# Substitutions at the interface of a minibinder and an ankyrin repeat protein

The target is an ankyrin repeat protein from the canis group, and the sequence shown may be one domain of it.

Target sequence: MEKSNVSYKWPFTRNVIEEIERSKYDEMNEHLPKIYTVEDYYIQIFYCIMQSDVSGLRSLINKLQELGVSLSTILYEVRTLDVGDNLLTYAVKQKKLDIVRFLLSIGANSNVANYNNETPLSISIENGSMDIAHAILVAQ

Starting minibinder, 77 residues: SRMKRLLREAFEDFKEQLREENPELYNRFSEEYIYRNFLILLKFLLEGGMSPKEALEFLVENAAELFSITPDSYRKR

The predicted pose of the binder on its target:
Amino acid sequence: MEKSNVSYKWPFTRNVIEEIERSKYDEMNEHLPKIYTVEDYYIQIFYCIMQSDVSGLRSLINKLQELGVSLSTILYEVRTLDVGDNLLTYAVKQKKLDIVRFLLSIGANSNVANYNNETPLSISIENGSMDIAHAILVAQ
Amino acid sequence: SRMKRLLREAFEDFKEQLREENPELYNRFSEEYIYRNFLILLKFLLEGGMSPKEALEFLVENAAELFSITPDSYRKR
């Protein structure tokens, strides 16, 4: 018979959380990576998109440019692992209008597709985001 | 150390959730690569103001989604 469907979804995390809550943030931080690589900033950029954090996204883009990464690389060459979404196609999939507007405002080309040939516009229509579709059409 | 052991134990739930929801993605990378990205995401969530409890629960609950946003740096030449 299957394991019980009682909610023991994440048993290790629950026990560990109790011990970690007794620890100071500084103690845990000593065991985390101290220096971000360029790739680590790319991860943070996509997370900011997922969280609708426009100010964080702006700061990370500026940081990458300070490190010598061109805006073109950031907008078009950084791709997700699954279907190769760039920042704009990912933002449209996540239905993040404020992020979409921001990316368009800094020059993101609304015609660049992911590796499945899905454009920002086609994604917005397919997922029913009419406000995002409008923003894309206006920017064209 | 004790904290390193605790982080590895938290990682086991993250790893299992990723494996169950996206086994193809899970199998593309070494466990150590996945662990490093788990730690990077954890650090970023904490810097953003989440408590350790909030951050770890969020990571495990969203493991496949969060890991799928790892950039494909192998395809840049």

The site runs from target W10 along a helical stretch bearing F12, V16 and I20, then through M28 and the L32 to Y36 loop. It continues over a helical face bearing D40, I43 and Y47 to the loop around L81. All structures and effects on binding described here are predictions rather than measurements, and they may be mistaken.

Each mutant is made from and compared with the baseline, the best design up to that point. Substitutions always refer to the binder.

## Helical contacts from target W10 to Y47

L6Y+D13I+K43F is predicted to diminish binding. In binder helix 1, Y6 meets target N15 in place of I20, while I13 stays against target W10 and F12 without the aspartate's hydrogen bonds to F12 and T13. In helix 3, F43 cannot donate the lysine's hydrogen bond to the target P33 backbone, and it also leaves Y36. The cost cannot be assigned to any one substitution.

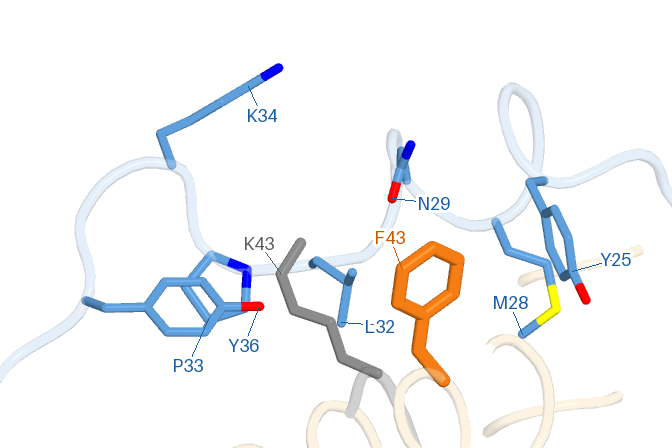
K43F near target M28, L32, P33 and Y36, with the old side chain in gray, the new one in orange and target residues in blue. Only one of the repeated predictions is pictured each time, with dashes for its possible hydrogen bonds; the discussion ignores those that don't recur across predictions.

F44Y+E57I+V60L leaves predicted binding essentially unchanged and is not carried forward. Y44, in binder helix 3, retains target Q44 and Y47 but loses C48. In helix 4, I57 still rests against target I17, and L60 against W10 and T13. The largely conserved contacts are consistent with a neutral result.

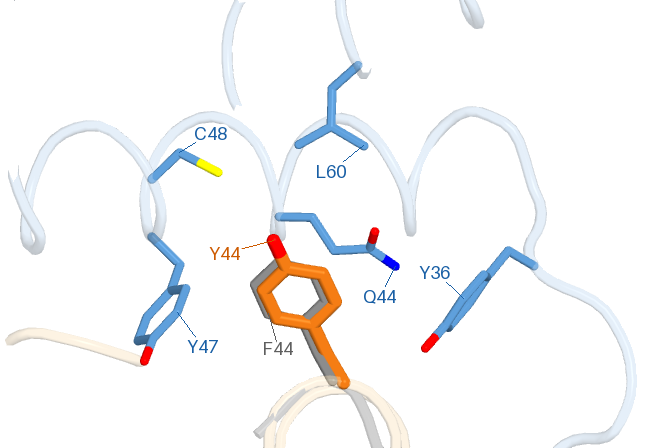
F44Y beside target Q44, Y47 and C48.

With P52F, predicted binding is about the same, and the starting design remains the baseline. The phenylalanine in binder helix 4 keeps the proline's contacts with target I20 and M28 and extends to V16. This nonpolar patch seems to accommodate a ring without rewarding it.

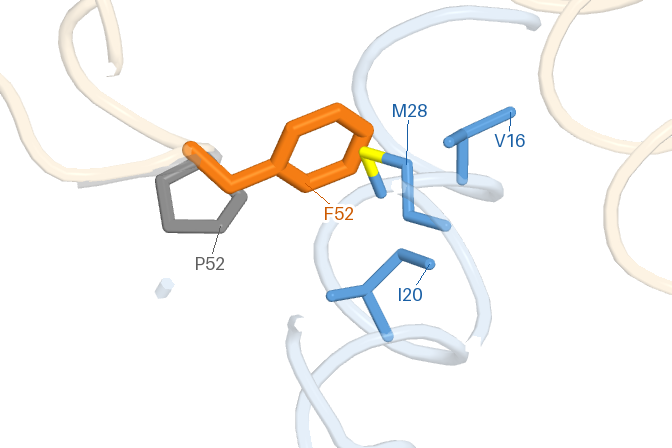
P52F with target V16, I20 and M28.

V60I gives a predicted gain and becomes the baseline. In binder helix 4, valine contacts target W10 and T13, whereas isoleucine contacts only W10. Isoleucine keeps valine's branching next to the backbone and adds a carbon, which may fit the indole ring better, although the contacts alone do not establish this. Elsewhere, binder E12 now meets target F12, and binder L42 meets target M28.

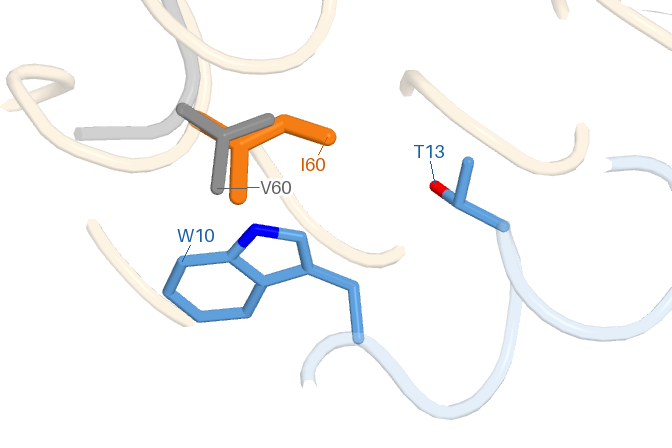
V60I next to target W10 and T13.

L39F+K53N+D72S produces a large predicted loss. F39, in binder helix 3, keeps target P33 but loses L32. The shorter N53 in helix 4 retains target I17 while giving up I20 and E21, an acidic residue that suits lysine. In the binder's C-terminal loop, S72 lacks the backbone hydrogen bond that D72 makes with target R79. Thinning the interface in several regions at once may explain the size of the effect.

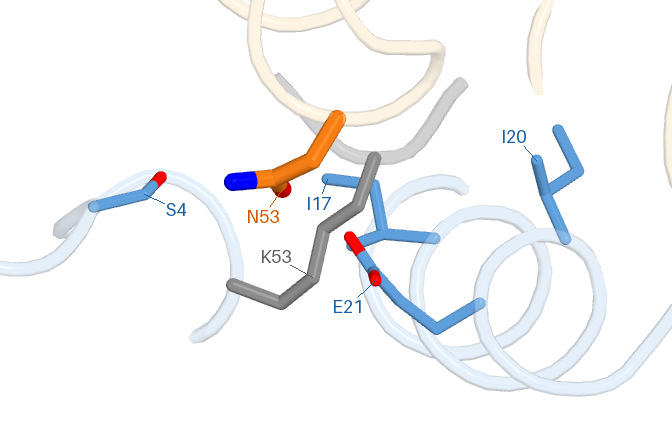
K53N with target I17, I20 and E21.

Q17N is expected to hurt binding. The glutamine in binder helix 1 lies against target W10, which asparagine, shorter by a methylene, only grazes. Nearby, binder D13 loses its hydrogen bond to the target F12 backbone. Since the amide group is conserved, reduced reach is a plausible cause.

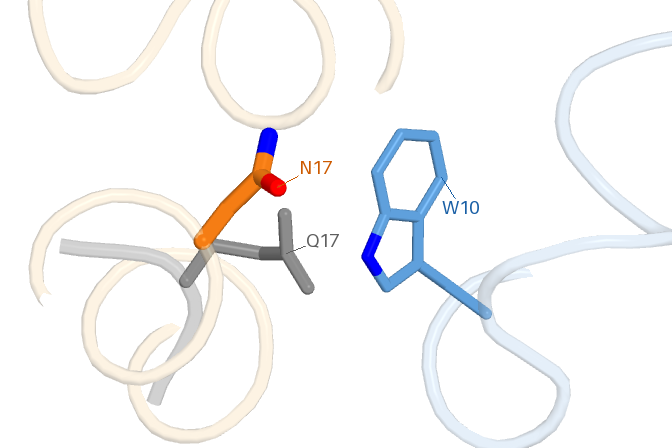
Q17N beside target W10.

I40T reduces predicted binding. From binder helix 3, isoleucine nestles among target P33, Y36, D40 and I43. The smaller, more polar threonine leaves Y36 and makes only marginal contact with the others, which suggests that nonpolar bulk is useful here in this baseline.

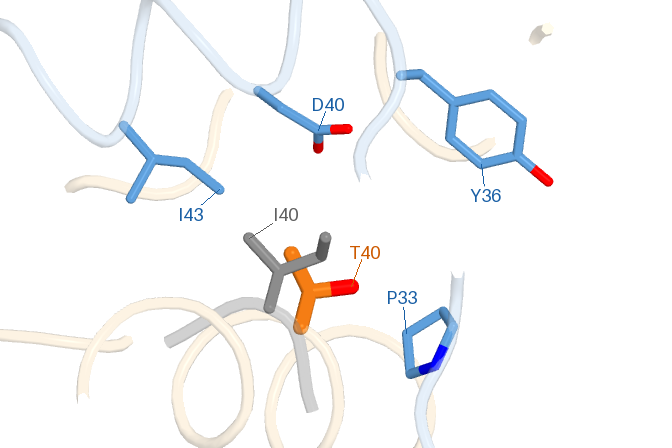
I40T among target P33, Y36, D40 and I43.

For I60F, the result is a predicted loss. The ring in binder helix 4 keeps target W10 and adds T13, so touching more of the target is not in itself an advantage. Given the valine result, position 60 appears sensitive to shape, with isoleucine fitting better than either the smaller or the aromatic side chain.

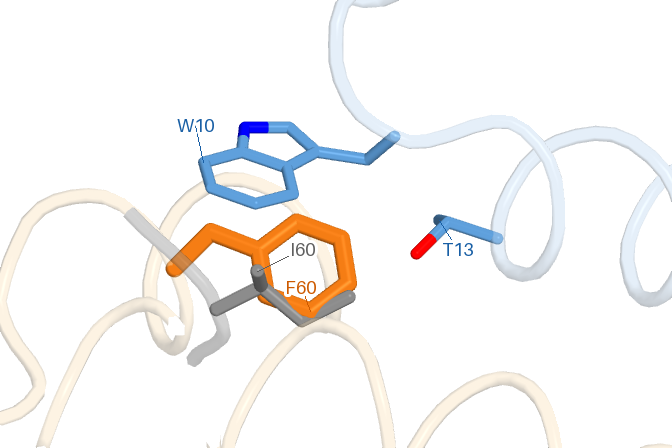
I60F next to target W10 and T13.

## The target's L81 loop and the surfaces facing binder helices 1, 3 and 4

D72I is predicted to weaken binding. This binder loop position keeps its backbone hydrogen bond to target R79 and gains contact with L81, so the local contacts do not explain the result. One possibility is that aspartate better suits the loop's conformation or its exposure to water.

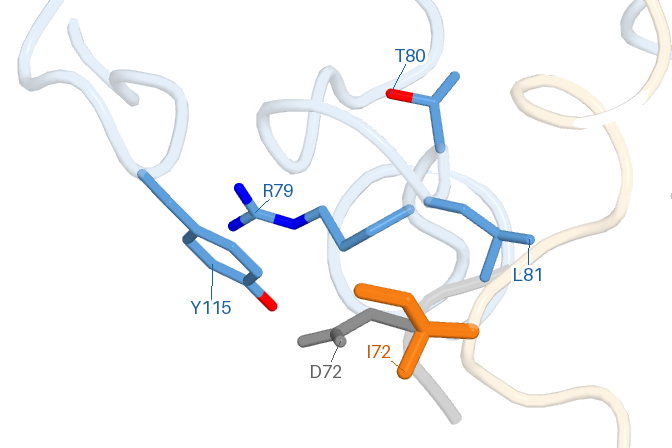
D72I alongside target R79, T80 and L81.

With S1V+L6Y+D13T, predicted binding is sharply reduced. At the binder's N terminus, V1 loses the serine's hydrogen bond to target H31. In helix 1, Y6 adds contact with target F12 and a hydrogen bond to E19. Binder T13 touches only target K9, abandoning the aspartate's interactions with W10, F12 and T13. L6Y has now appeared in two mutants with predicted losses, but both also alter position 13, so its own effect is unresolved.

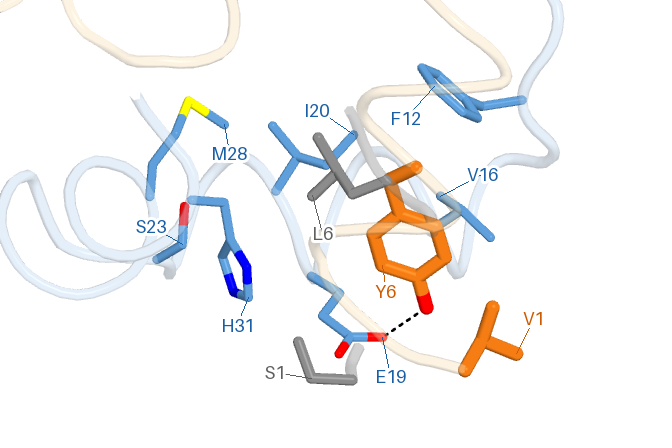
L6Y and S1V with target F12, V16, E19, I20 and H31.

I40V+K53Y+E61P is expected to hurt binding. V40, in binder helix 3, retains only target D40, echoing the retreat seen with threonine. In helix 4, Y53 loses target I20 and E21. P61 still touches target W10, but proline lacks a backbone amide hydrogen and may strain the helix. Any of these could contribute.

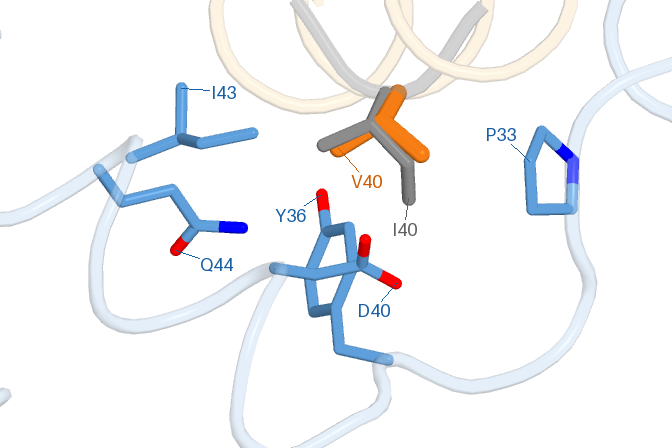
I40V near target P33, Y36, D40 and I43.

M3I+E9I+R19K, all in binder helix 1, brings a predicted loss. I3 meets target E27, M28 and H31 as methionine does, and I9 adds target F12 to its contact with V16. Neither residue at binder position 19 engages the target consistently. Apart from binder L6 slipping off target I20, the contacts offer little explanation.

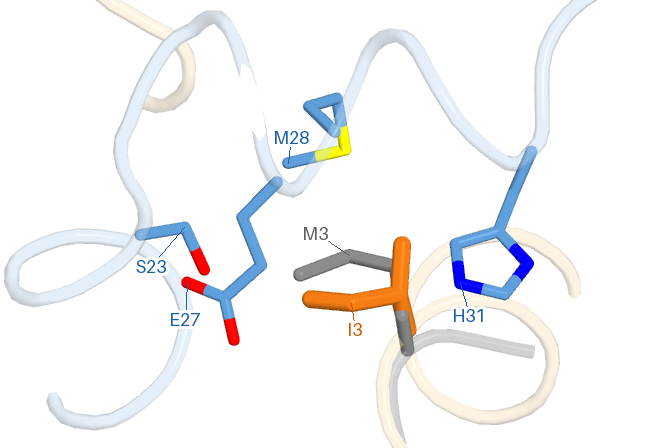
M3I beside target E27, M28 and H31.

Predicted binding is reduced by E12D+F29Y+L41M. The shorter D12 in binder helix 1 no longer reaches target F12. Y29, in a binder loop, stays against target L81, while M41 in helix 3 firms up a marginal contact with target I43. Binder E57 also loses its hydrogen bond to target Y8. The lost interactions may outweigh the added one, but no substitution is isolated.

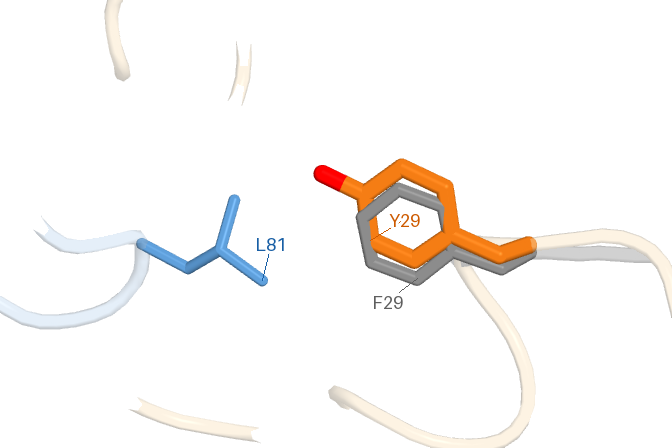
F29Y next to target L81.

L46I+S68A+T70F is predicted to diminish binding. I46, in binder helix 3, preserves contact with target Y25 and M28. A68, in helix 5, keeps the backbone hydrogen bond to target L81 but loses D82, and the loop residue F70 touches target I43 as well as L81. Removing a hydroxyl near an aspartate or crowding the loop with a ring could each be unfavorable.

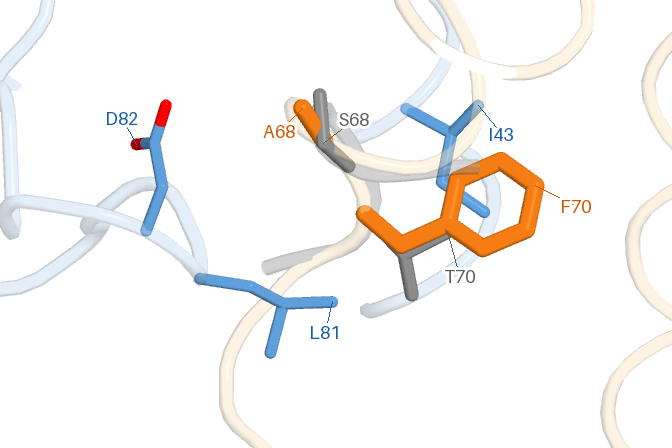
T70F and S68A with target I43, L81 and D82.

## The region around target W10

D13G leaves predicted binding roughly unchanged and is not adopted. Glycine in binder helix 1 merely brushes target T13, giving up the aspartate's contacts with W10 and F12 and its hydrogen bonds to F12 and T13. Those bonds may do little more than repay the cost of taking a charged group out of water, or new interactions, such as binder R2 with target E19 and S23, may compensate. Either way, losing D13 is not a sufficient explanation for the earlier mutants at this position.

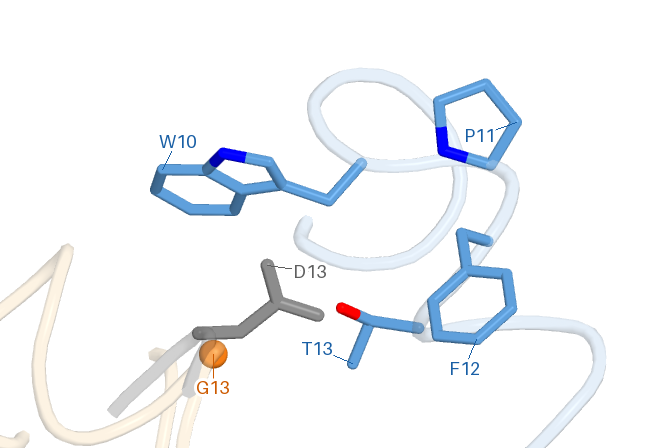
D13G near target W10, P11, F12 and T13.

Q17M results in a predicted loss. Methionine in binder helix 1 contacts target W10 as glutamine does, so the local contacts give no clear reason. Taken with Q17N, the result suggests that this position benefits from both the length of glutamine and its polar end.

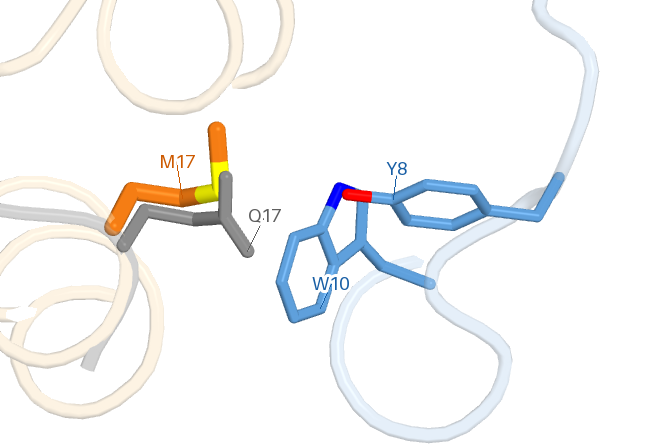
Q17M with target Y8 and W10.

## The surfaces facing binder helices 5 and 3

E65L is expected to hurt binding. The glutamate in binder helix 5 lightly touches target Q94, whereas leucine finds no lasting partner. So faint a contact explains little, although a polar side chain plausibly suits the neighboring amide better than a hydrocarbon does.

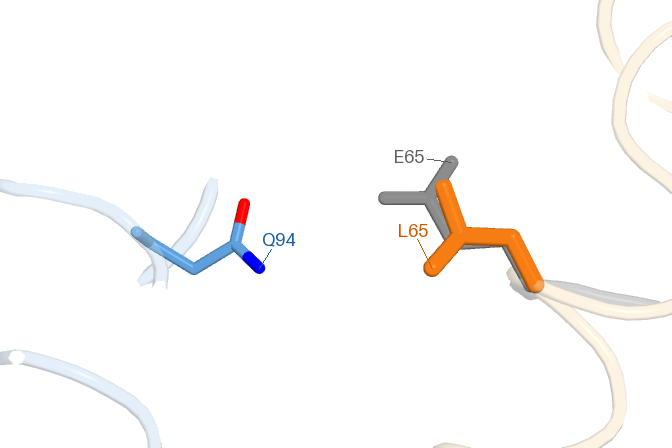
E65L beside target Q94.

I40T+K43R+L66M is predicted to boost binding and becomes the baseline. In binder helix 3, T40 again makes only glancing contacts. R43 keeps the lysine's contacts with target L32 and Y36 and its hydrogen bond to the P33 backbone. It also settles against P33, hydrogen bonds to the I35 backbone and forms a salt bridge with D40, as suits a guanidinium group that can donate in several directions. In helix 5, M66 contacts target Y47 as well as M50. Because I40T alone gives a predicted loss, the gain probably comes from K43R, L66M or both, although threonine may behave differently beside arginine.

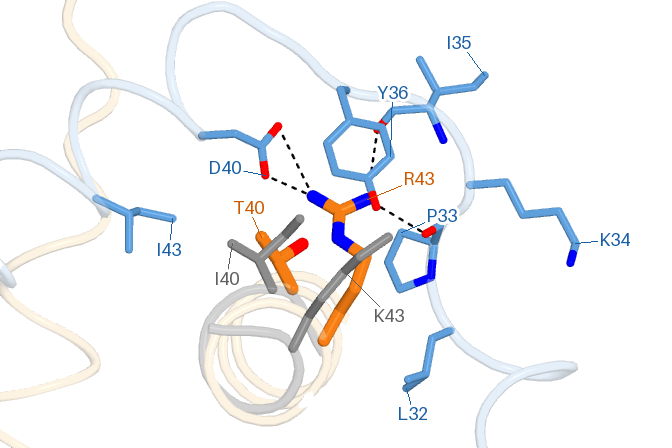
K43R and I40T among target L32, P33, I35, Y36 and D40.

## The whole interface

The best design overall carries I40T+K43R+V60I+L66M. Its predicted binding is greatly improved over the start, and its interface is modelled with confidence.

Final sequence: SRMKRLLREAFEDFKEQLREENPELYNRFSEEYIYRNFLTLLRFLLEGGMSPKEALEFLIENAAEMFSITPDSYRKR

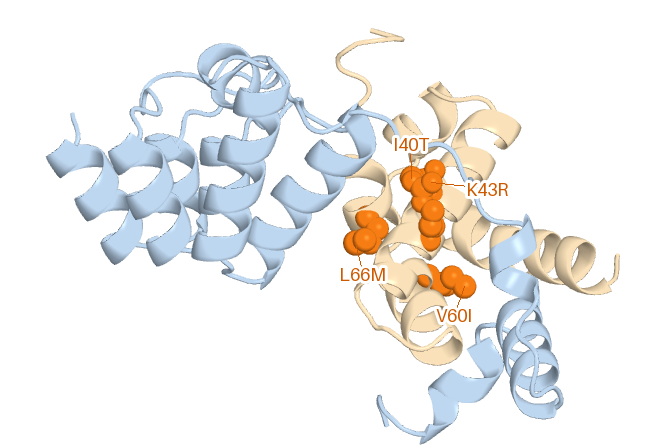
The final complex, with the target in pale blue, the binder in pale orange and side chains that differ from the start as orange spheres.

The predictions favor a broad nonpolar interface supported by well-placed polar groups. Binder M3, L6, L7 and P52 cover the target patch formed by V16, I20 and M28, and binder L39 and L42 meet target L32. Binder F44, L45, F58, M66 and I69 cover the target surface around F46, Y47 and M50. The target's L81 loop is met by binder L25 and F29 and by a backbone hydrogen bond from S68.

The clearest preferences lie at target W10, where single substitutions favor isoleucine at binder position 60 over valine or phenylalanine, and glutamine at 17 over asparagine or methionine. The target's P33 to D40 segment appears to suit a long, positively charged hydrogen bond donor at binder position 43, and its Y47 and M50 a flexible nonpolar side chain at 66, though arginine and methionine are supported only in combination. At binder position 40, isoleucine is favored over threonine when 43 is lysine, and it is untested beside arginine.

The predictions argue against hydrophobic replacements for binder Q17, E65 and D72, even where contacts are kept or added. Replacing binder K53 or placing tyrosine at 6 also looks unfavorable, on the weaker evidence of combined substitutions. Glycine at binder position 13 and phenylalanine at 52 are tolerated, but neither offers a predicted gain.